# A two-helix minibinder against gamma-crystallin C

Target, gamma-crystallin C: MGKITFFEDRSFQGRCYECSSDCPNLQTYFSRCNSVRVDSGCWMLYERPNYQGHQYFLRRGEYPDYQQWMGFSDSIRSCRLIPHAGSHRMRLYEKEDHKGVMMELSEDCSCIQDRFHLSEVRSLQVLEGCWVLYEMPNYRGRQYLLRPQEYRRFQDWGSVDAKAGSLRRVVDLY

Starting binder, 65 residues: SRERLRELREEYAYARSKLKKVQRLLRRARKEGASKKYIRFLEQEIKEDRRQIKFLRREIRKFFQ

The site is made mostly of target loops, where exposed nonpolar side chains (F72, M136, V160) lie among charged ones (E47, R48, E135, R140, R142, D161). The binder's helix 1 runs past target R140, M136 and D161, while helix 2 reaches from V160 across R142 and R48 to F72. All structures and binding outcomes here are computed predictions, not measurements. Each candidate is built on the current lead, at first the starting binder, and compared with it.

## Helix 1 and the surface around target M136

Taken alone, the E11L variant is predicted to bind far less tightly than the current lead. Binder E11 rests against target M136 and forms a salt bridge with R140. Leucine could supply nonpolar contact but no charge, and the variant has no reliable pose. The ion pair probably helps anchor helix 1.

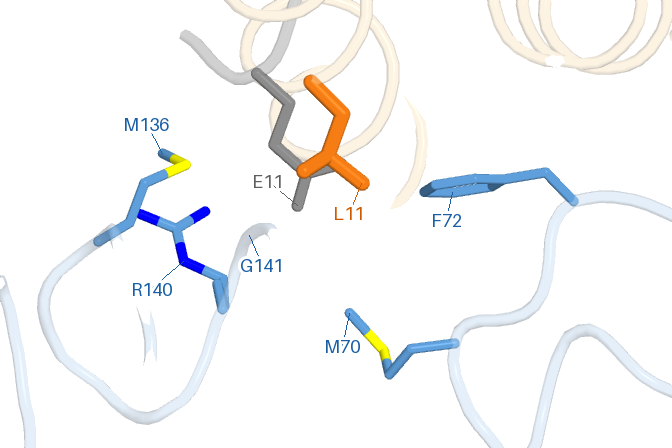
E11L near target M136 and R140, with the old side chain gray, the new one orange and target residues blue. Each close-up shows one of several predicted models, with close polar atoms joined by dashes; the text follows the consensus of the predictions, so the two can differ.

With E10L, K18M and E48K together, affinity declines steeply in silico, and no dependable complex emerges. In the lead, binder E10 touches target M136, K18 pairs with E135 and D161, and E48 pairs with R48. Methionine cannot form those salt bridges, and lysine at 48 would face a positive arginine. Either could contribute.

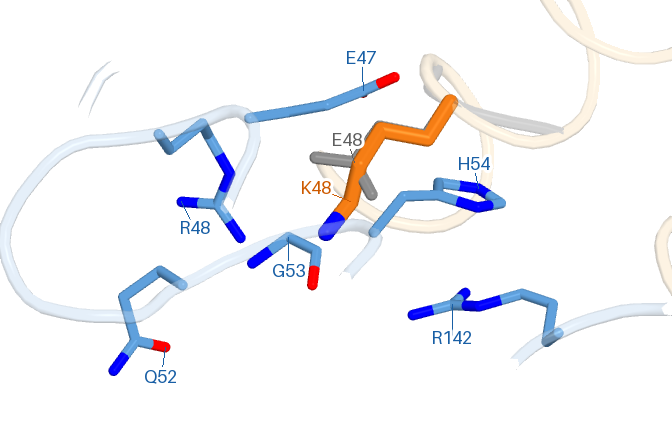
E48K laid onto the earlier design's pose, near target E47, R48 and H54.

After Y14F, the binder is expected to gain affinity, and this candidate becomes the current lead. The helix 1 tyrosine packs only against target M136, whereas phenylalanine also reaches E135 and K163. Binder F55 picks up target Y66, though K18 now approaches the like-charged R142. Without a hydroxyl to keep hydrated, the ring may settle more easily against methionine.

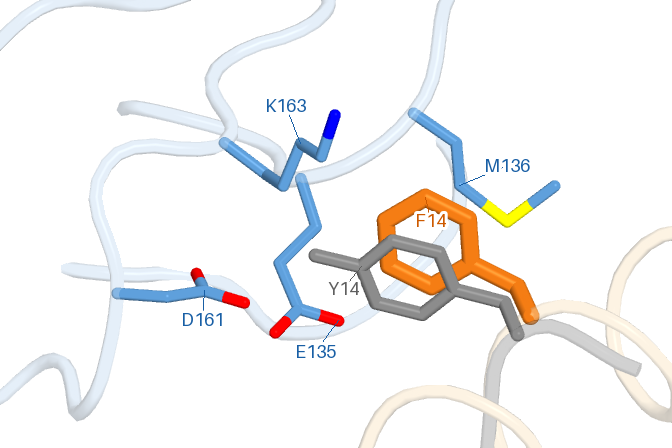
Y14F among target E135, M136 and K163.

In this binder, F14M, K18N and F55P are predicted to reduce binding greatly. The variant cannot be placed with confidence. It gives up the ring on target M136, the lysine paired with E135, and the helix 2 ring against Y66, Q67 and F72. Proline may also distort that helix, so no single cause stands out.

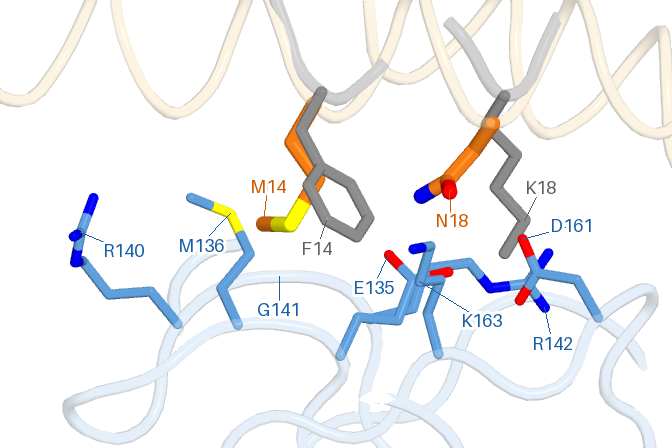
F14M and K18N laid onto the earlier design's pose, near target E135, M136 and D161.

Flag on E10K: a predicted loss of affinity, so the lead stands. Both glutamate and lysine only graze target M136, but binder E7 loses its contact with R140. A positive charge near that arginine may be unfavorable even without direct contact.

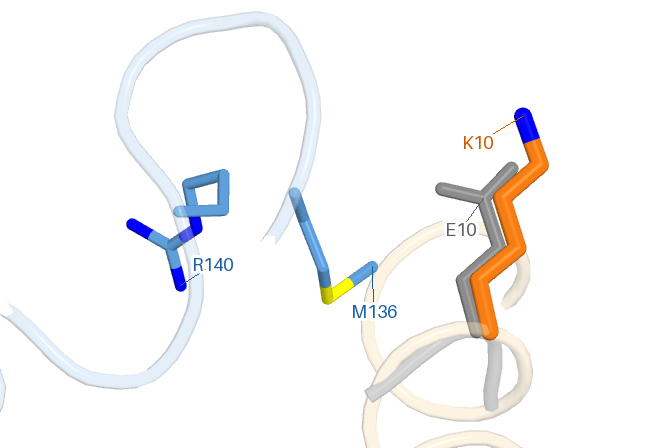
E10K beside target M136 and R140.

Under E11D, modelled affinity moves downward, and the candidate is set aside. Aspartate keeps both the packing on target M136 and the salt bridge to R140, while the distant binder F55 loses target Y66. The shorter side chain may shift the binder as it reaches for the arginine.

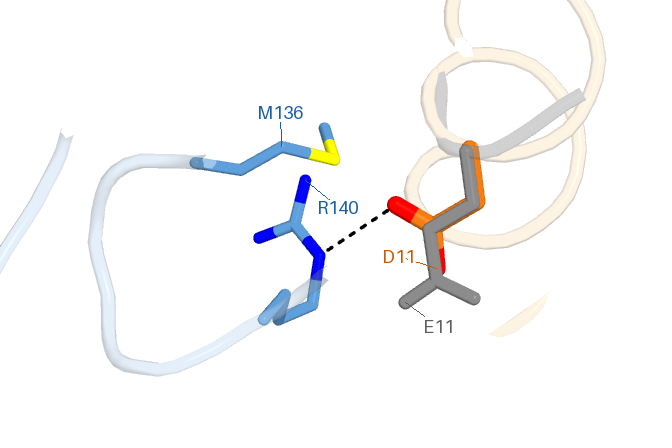
E11D with target M136 and R140.

The variant carrying K18Y, K21Q and R61K is expected to bind much more weakly than the lead. No credible pose is found. On helix 1, binder K18 and K21 pair with target E135 and D161 respectively, while R61 on helix 2 has no steady partner. Removing both positive charges from this acidic patch is the likeliest cause.

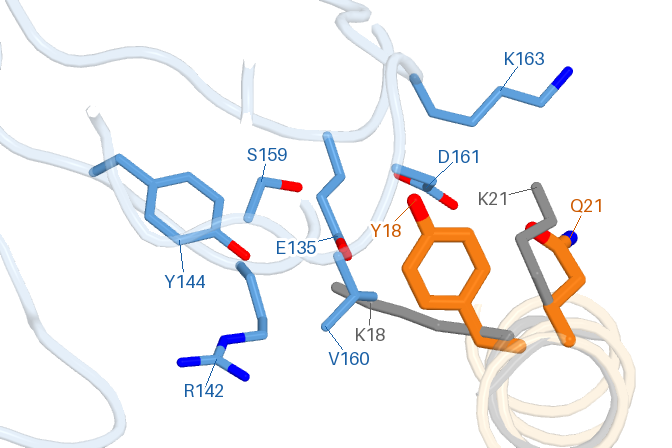
K18Y and K21Q laid onto the earlier design's pose, near target E135, V160 and D161.

With E3K, R9I and F14Y, computed affinity declines and the lead is unchanged. Binder positions 3 and 9 make no steady target contact before or after, and tyrosine keeps phenylalanine's contacts with target E135, M136 and K163. The result fits a cost for the hydroxyl, but the contacts do not explain it and the other changes may matter.

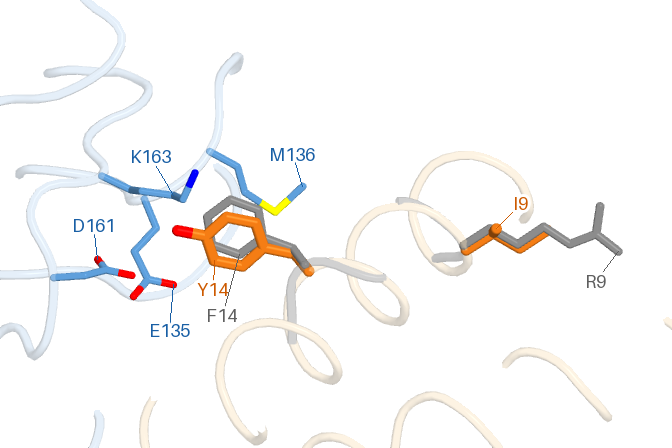
F14Y and R9I, with target E135, M136 and K163.

After E11Y, the binder is expected to show a large loss in affinity. Tyrosine packs against target M136 and G141 but forfeits the R140 salt bridge, and binder F14 loses target K163. Alongside leucine and aspartate, this suggests that position 11 needs a negative charge most, with glutamate's length a smaller advantage.

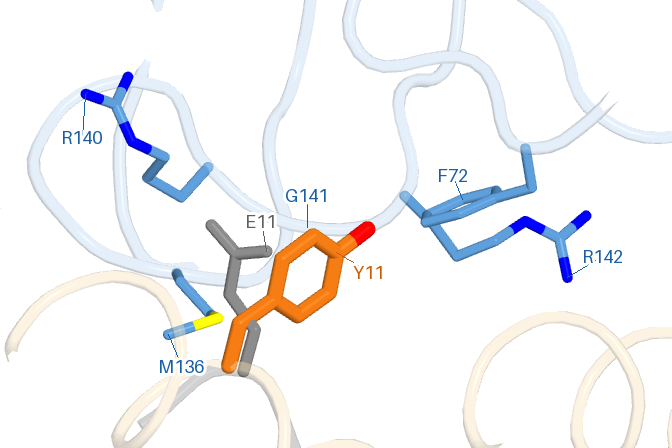
E11Y near target M136, R140 and G141.

## Target F72 and the contacts along both helices

Together, E11D, E48D and Q52Y are predicted to boost binding, and all three enter the current lead. Binder D11 keeps target M136 and R140. D48 still pairs with R48, touches H54 and sits near the like-charged E47. Y52 replaces glutamine against target F72, while binder F55 loses target Y66. Since E11D alone is unfavorable, the gain probably comes from helix 2, perhaps through ring-to-ring packing, though neither change there is isolated.

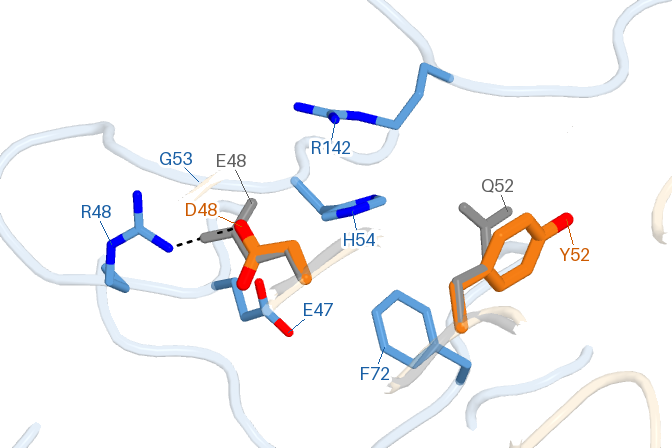
E48D and Q52Y near target E47, R48, H54 and F72.

Flag on E10R, Y52W and F55L: a large predicted drop in affinity. Binder E10, which in this lead pairs with target R140, becomes an arginine resting on M136. Tryptophan spreads from target F72 to H54 and Y56, while L55 keeps F72 but loses Q67. Binder E7 takes up a bridge to R140, and L8 and L56 reach F72, but D48 loses H54 and R51 loses F72. The new contacts apparently do not repay what is displaced.

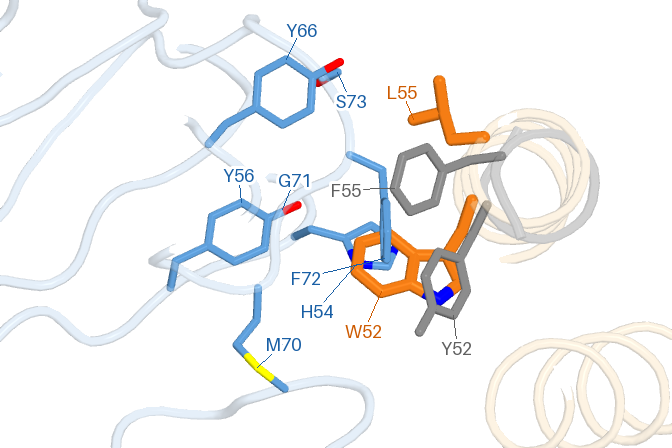
Y52W and F55L near target H54, Y56 and F72.

Under F14A, K18Q and F41H, expected affinity falls sharply, with no trustworthy pose. Alanine removes the ring on target M136, glutamine removes the charge facing E135, and histidine puts a more polar ring where binder F41 meets target V160. These neighboring contacts may fail together.

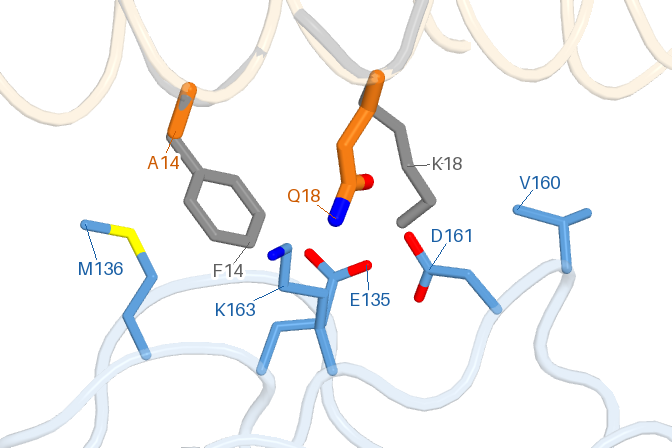
K18Q and F14A laid onto the earlier design's pose, near target E135, M136 and V160.

## Helix 2, from target V160 to F72

The R4T, E45Y and Y52L variant is predicted to bind more tightly, and it becomes the current lead. On helix 2, Y45 trades glutamate's salt bridge with target R142 for hydrogen bonds to E135 and R142, while packing on R142 and V160. Binder D49 now pairs with R142, and K18 with D161. L52 stays on target F72. In the N-terminal loop, T4 loses arginine's hydrogen bond to Q67, but R2 reaches M70. Tyrosine's mix of ring and hydroxyl plausibly suits this partly polar spot, although the credit cannot be divided.

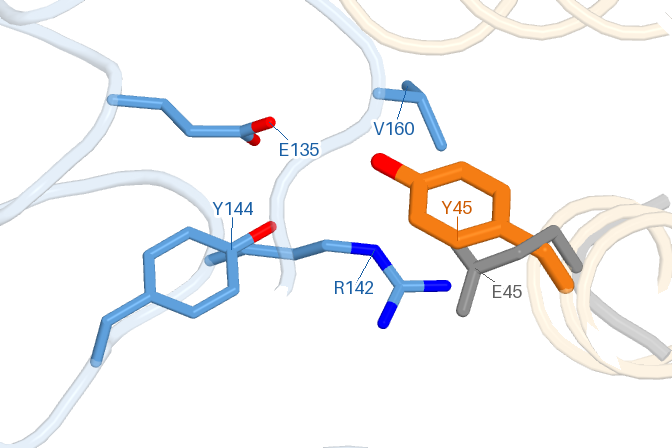
E45Y among target E135, R142, Y144 and V160.

With L25K, Y45L and R51D, affinity drops heavily in silico. Binder L45 keeps only target V160, losing the hydrogen bonds. D51 still touches F72 but loses the salt bridge to E47 and the hydrogen bond to S73. K25 sits closer against V160 than leucine does, while K18 loses its packing on D161. The missing polar contacts on helix 2 probably account for much of the decline.

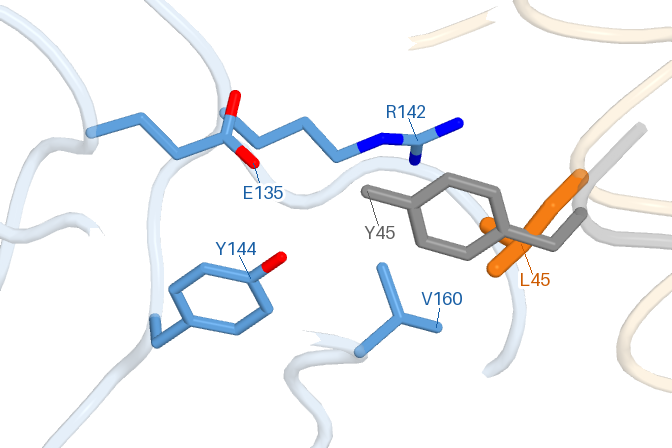
Y45L near target E135, R142 and V160.

After F55K, the binder is predicted to lose a great deal of affinity. Phenylalanine lies against target Y66, Q67 and F72. Lysine touches F72 and S73 and hydrogen-bonds to the F72 backbone, but leaves Y66 and Q67, and binder R2 loses M70. A flexible, charged chain seems a poor substitute for a ring in this aromatic corner.

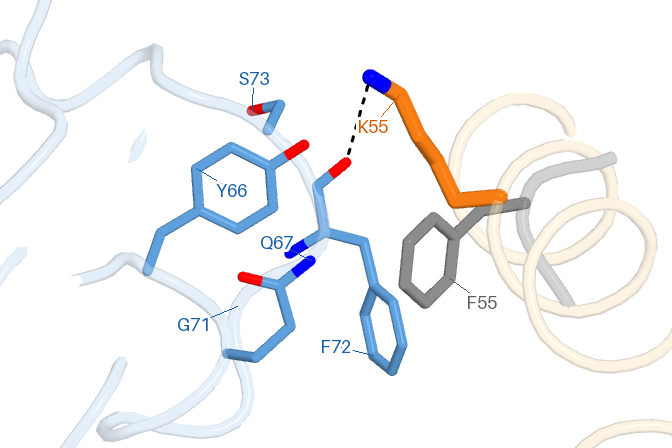
F55K near target Y66, Q67, F72 and S73.

## Ring positions across the interface

In this binder, F14W, L52M and E59V are expected to weaken binding severely. Tryptophan retains phenylalanine's partners and hydrogen-bonds to target E135. M52 adds target H54 to F72, and position 59 still only brushes Q67. Binder D49 gains a hydrogen bond to H54, but D11 loses M136, D48 loses H54 and R2 loses M70. The larger side chains may be crowding out their neighbors.

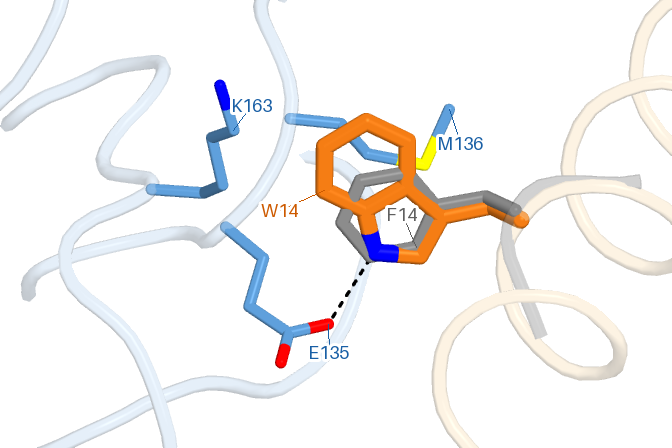
F14W with target E135, M136 and K163.

Flag on S1R, F41L and D48W: a major loss in computed affinity. Binder W48 packs against target H54, F72 and R142 but cannot form the R48 salt bridge. L41 touches G158 as well as V160, and R1 makes a backbone hydrogen bond to Q68. Other packing appears, yet binder K18 loses its packing on D161, V22 loses V160 and R2 loses M70. Added bulk may be displacing helix 1.

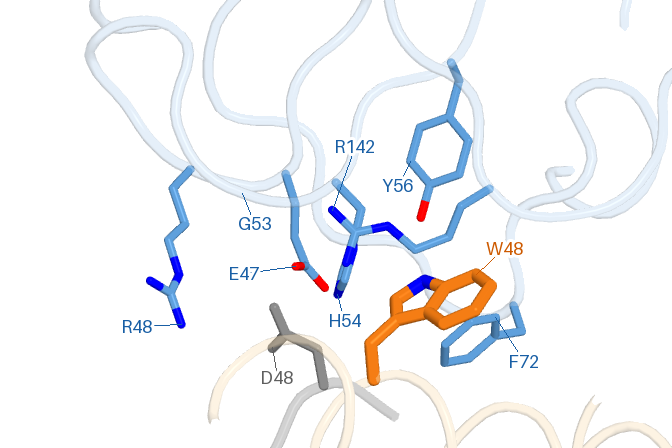
D48W near target R48, H54, F72 and R142.

Under L52F, predicted affinity barely moves, and the lead keeps leucine. Both side chains pack against target F72. An aromatic ring therefore seems to offer no advantage over leucine's nonpolar surface here.

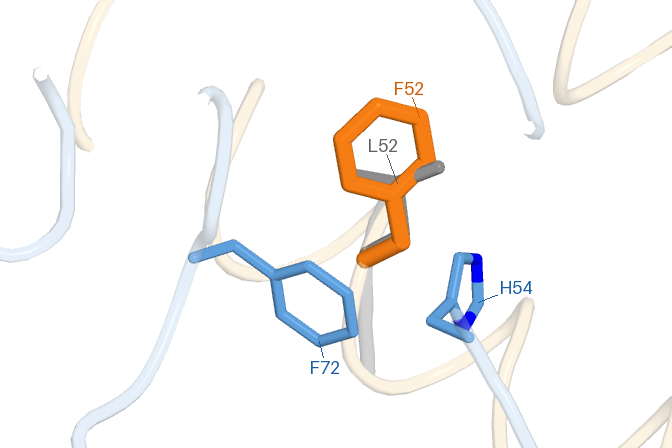
L52F beside target H54 and F72.

The variant with T4R, F14Y and K18Y is predicted to bind far less tightly than the lead. Binder Y18 packs on target E135, V160 and D161 and hydrogen-bonds to D161, but the salt bridges to both acids are gone. Y14 hydrogen-bonds to the E135 backbone and loses K163. R4 only skims Q67, and R2 loses M70. Neutral hydrogen bonds probably cannot replace lysine's charge.

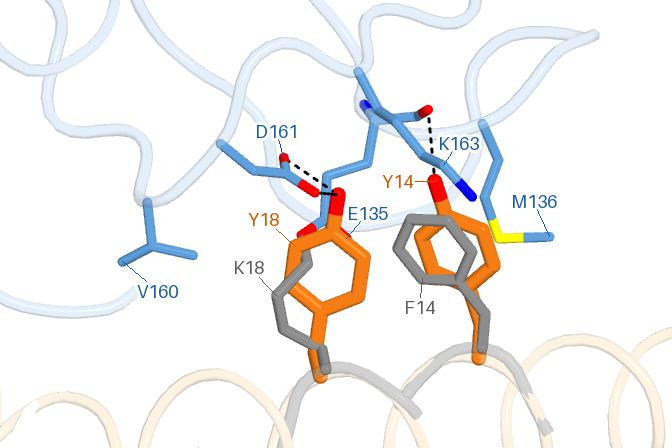
K18Y and F14Y near target E135, M136, D161 and K163.

## What this target wants from a binder

The best design overall carries R4T, E11D, Y14F, E45Y, E48D and Q52L. It has a confidently modelled interface and is predicted to bind far better than the start.

Final binder: SRETLRELREDYAFARSKLKKVQRLLRRARKEGASKKYIRFLEQYIKDDRRLIKFLRREIRKFFQ

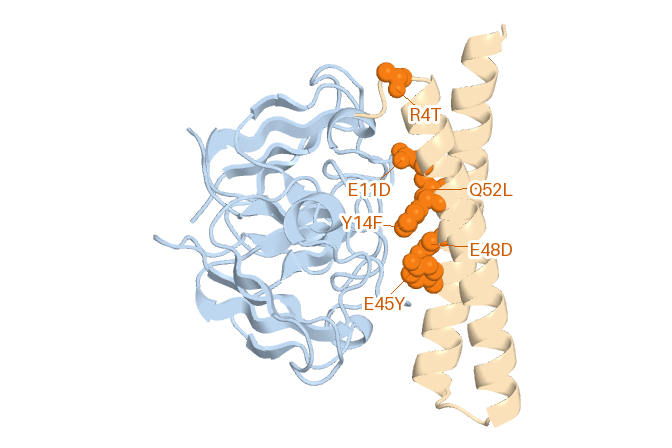
The final complex, with the target pale blue, the binder pale orange and side chains that differ from the start as orange spheres.

On helix 1, the predictions favor an acid at 11 facing target R140, supported by E10, and phenylalanine at 14 against M136. Aspartate at 11 survives in the final design, but glutamate does better in the direct comparison. They also favor lysines at 18 and 21 facing target E135 and D161. Every candidate that replaces K18 is predicted to fare much worse, though always with other changes.

On helix 2, they favor phenylalanine at 55 against target Y66, Q67 and F72, with leucine or phenylalanine at 52. With less direct evidence, they favor tyrosine at 45 between target E135 and R142, acids at 48 and 49 for R48 and R142, arginine at 51 for E47, and nonpolar cover of V160 from binder V22 and F41.

They argue against a positive charge at 10 or 55 and against trading the salt bridges at 11, 18 or 48 for neutral bulk. Tryptophan at 14, 48 or 52 adds contacts, yet appears only in combinations predicted to bind far worse. The modelled site favors moderately sized nonpolar groups with complementary charges around them.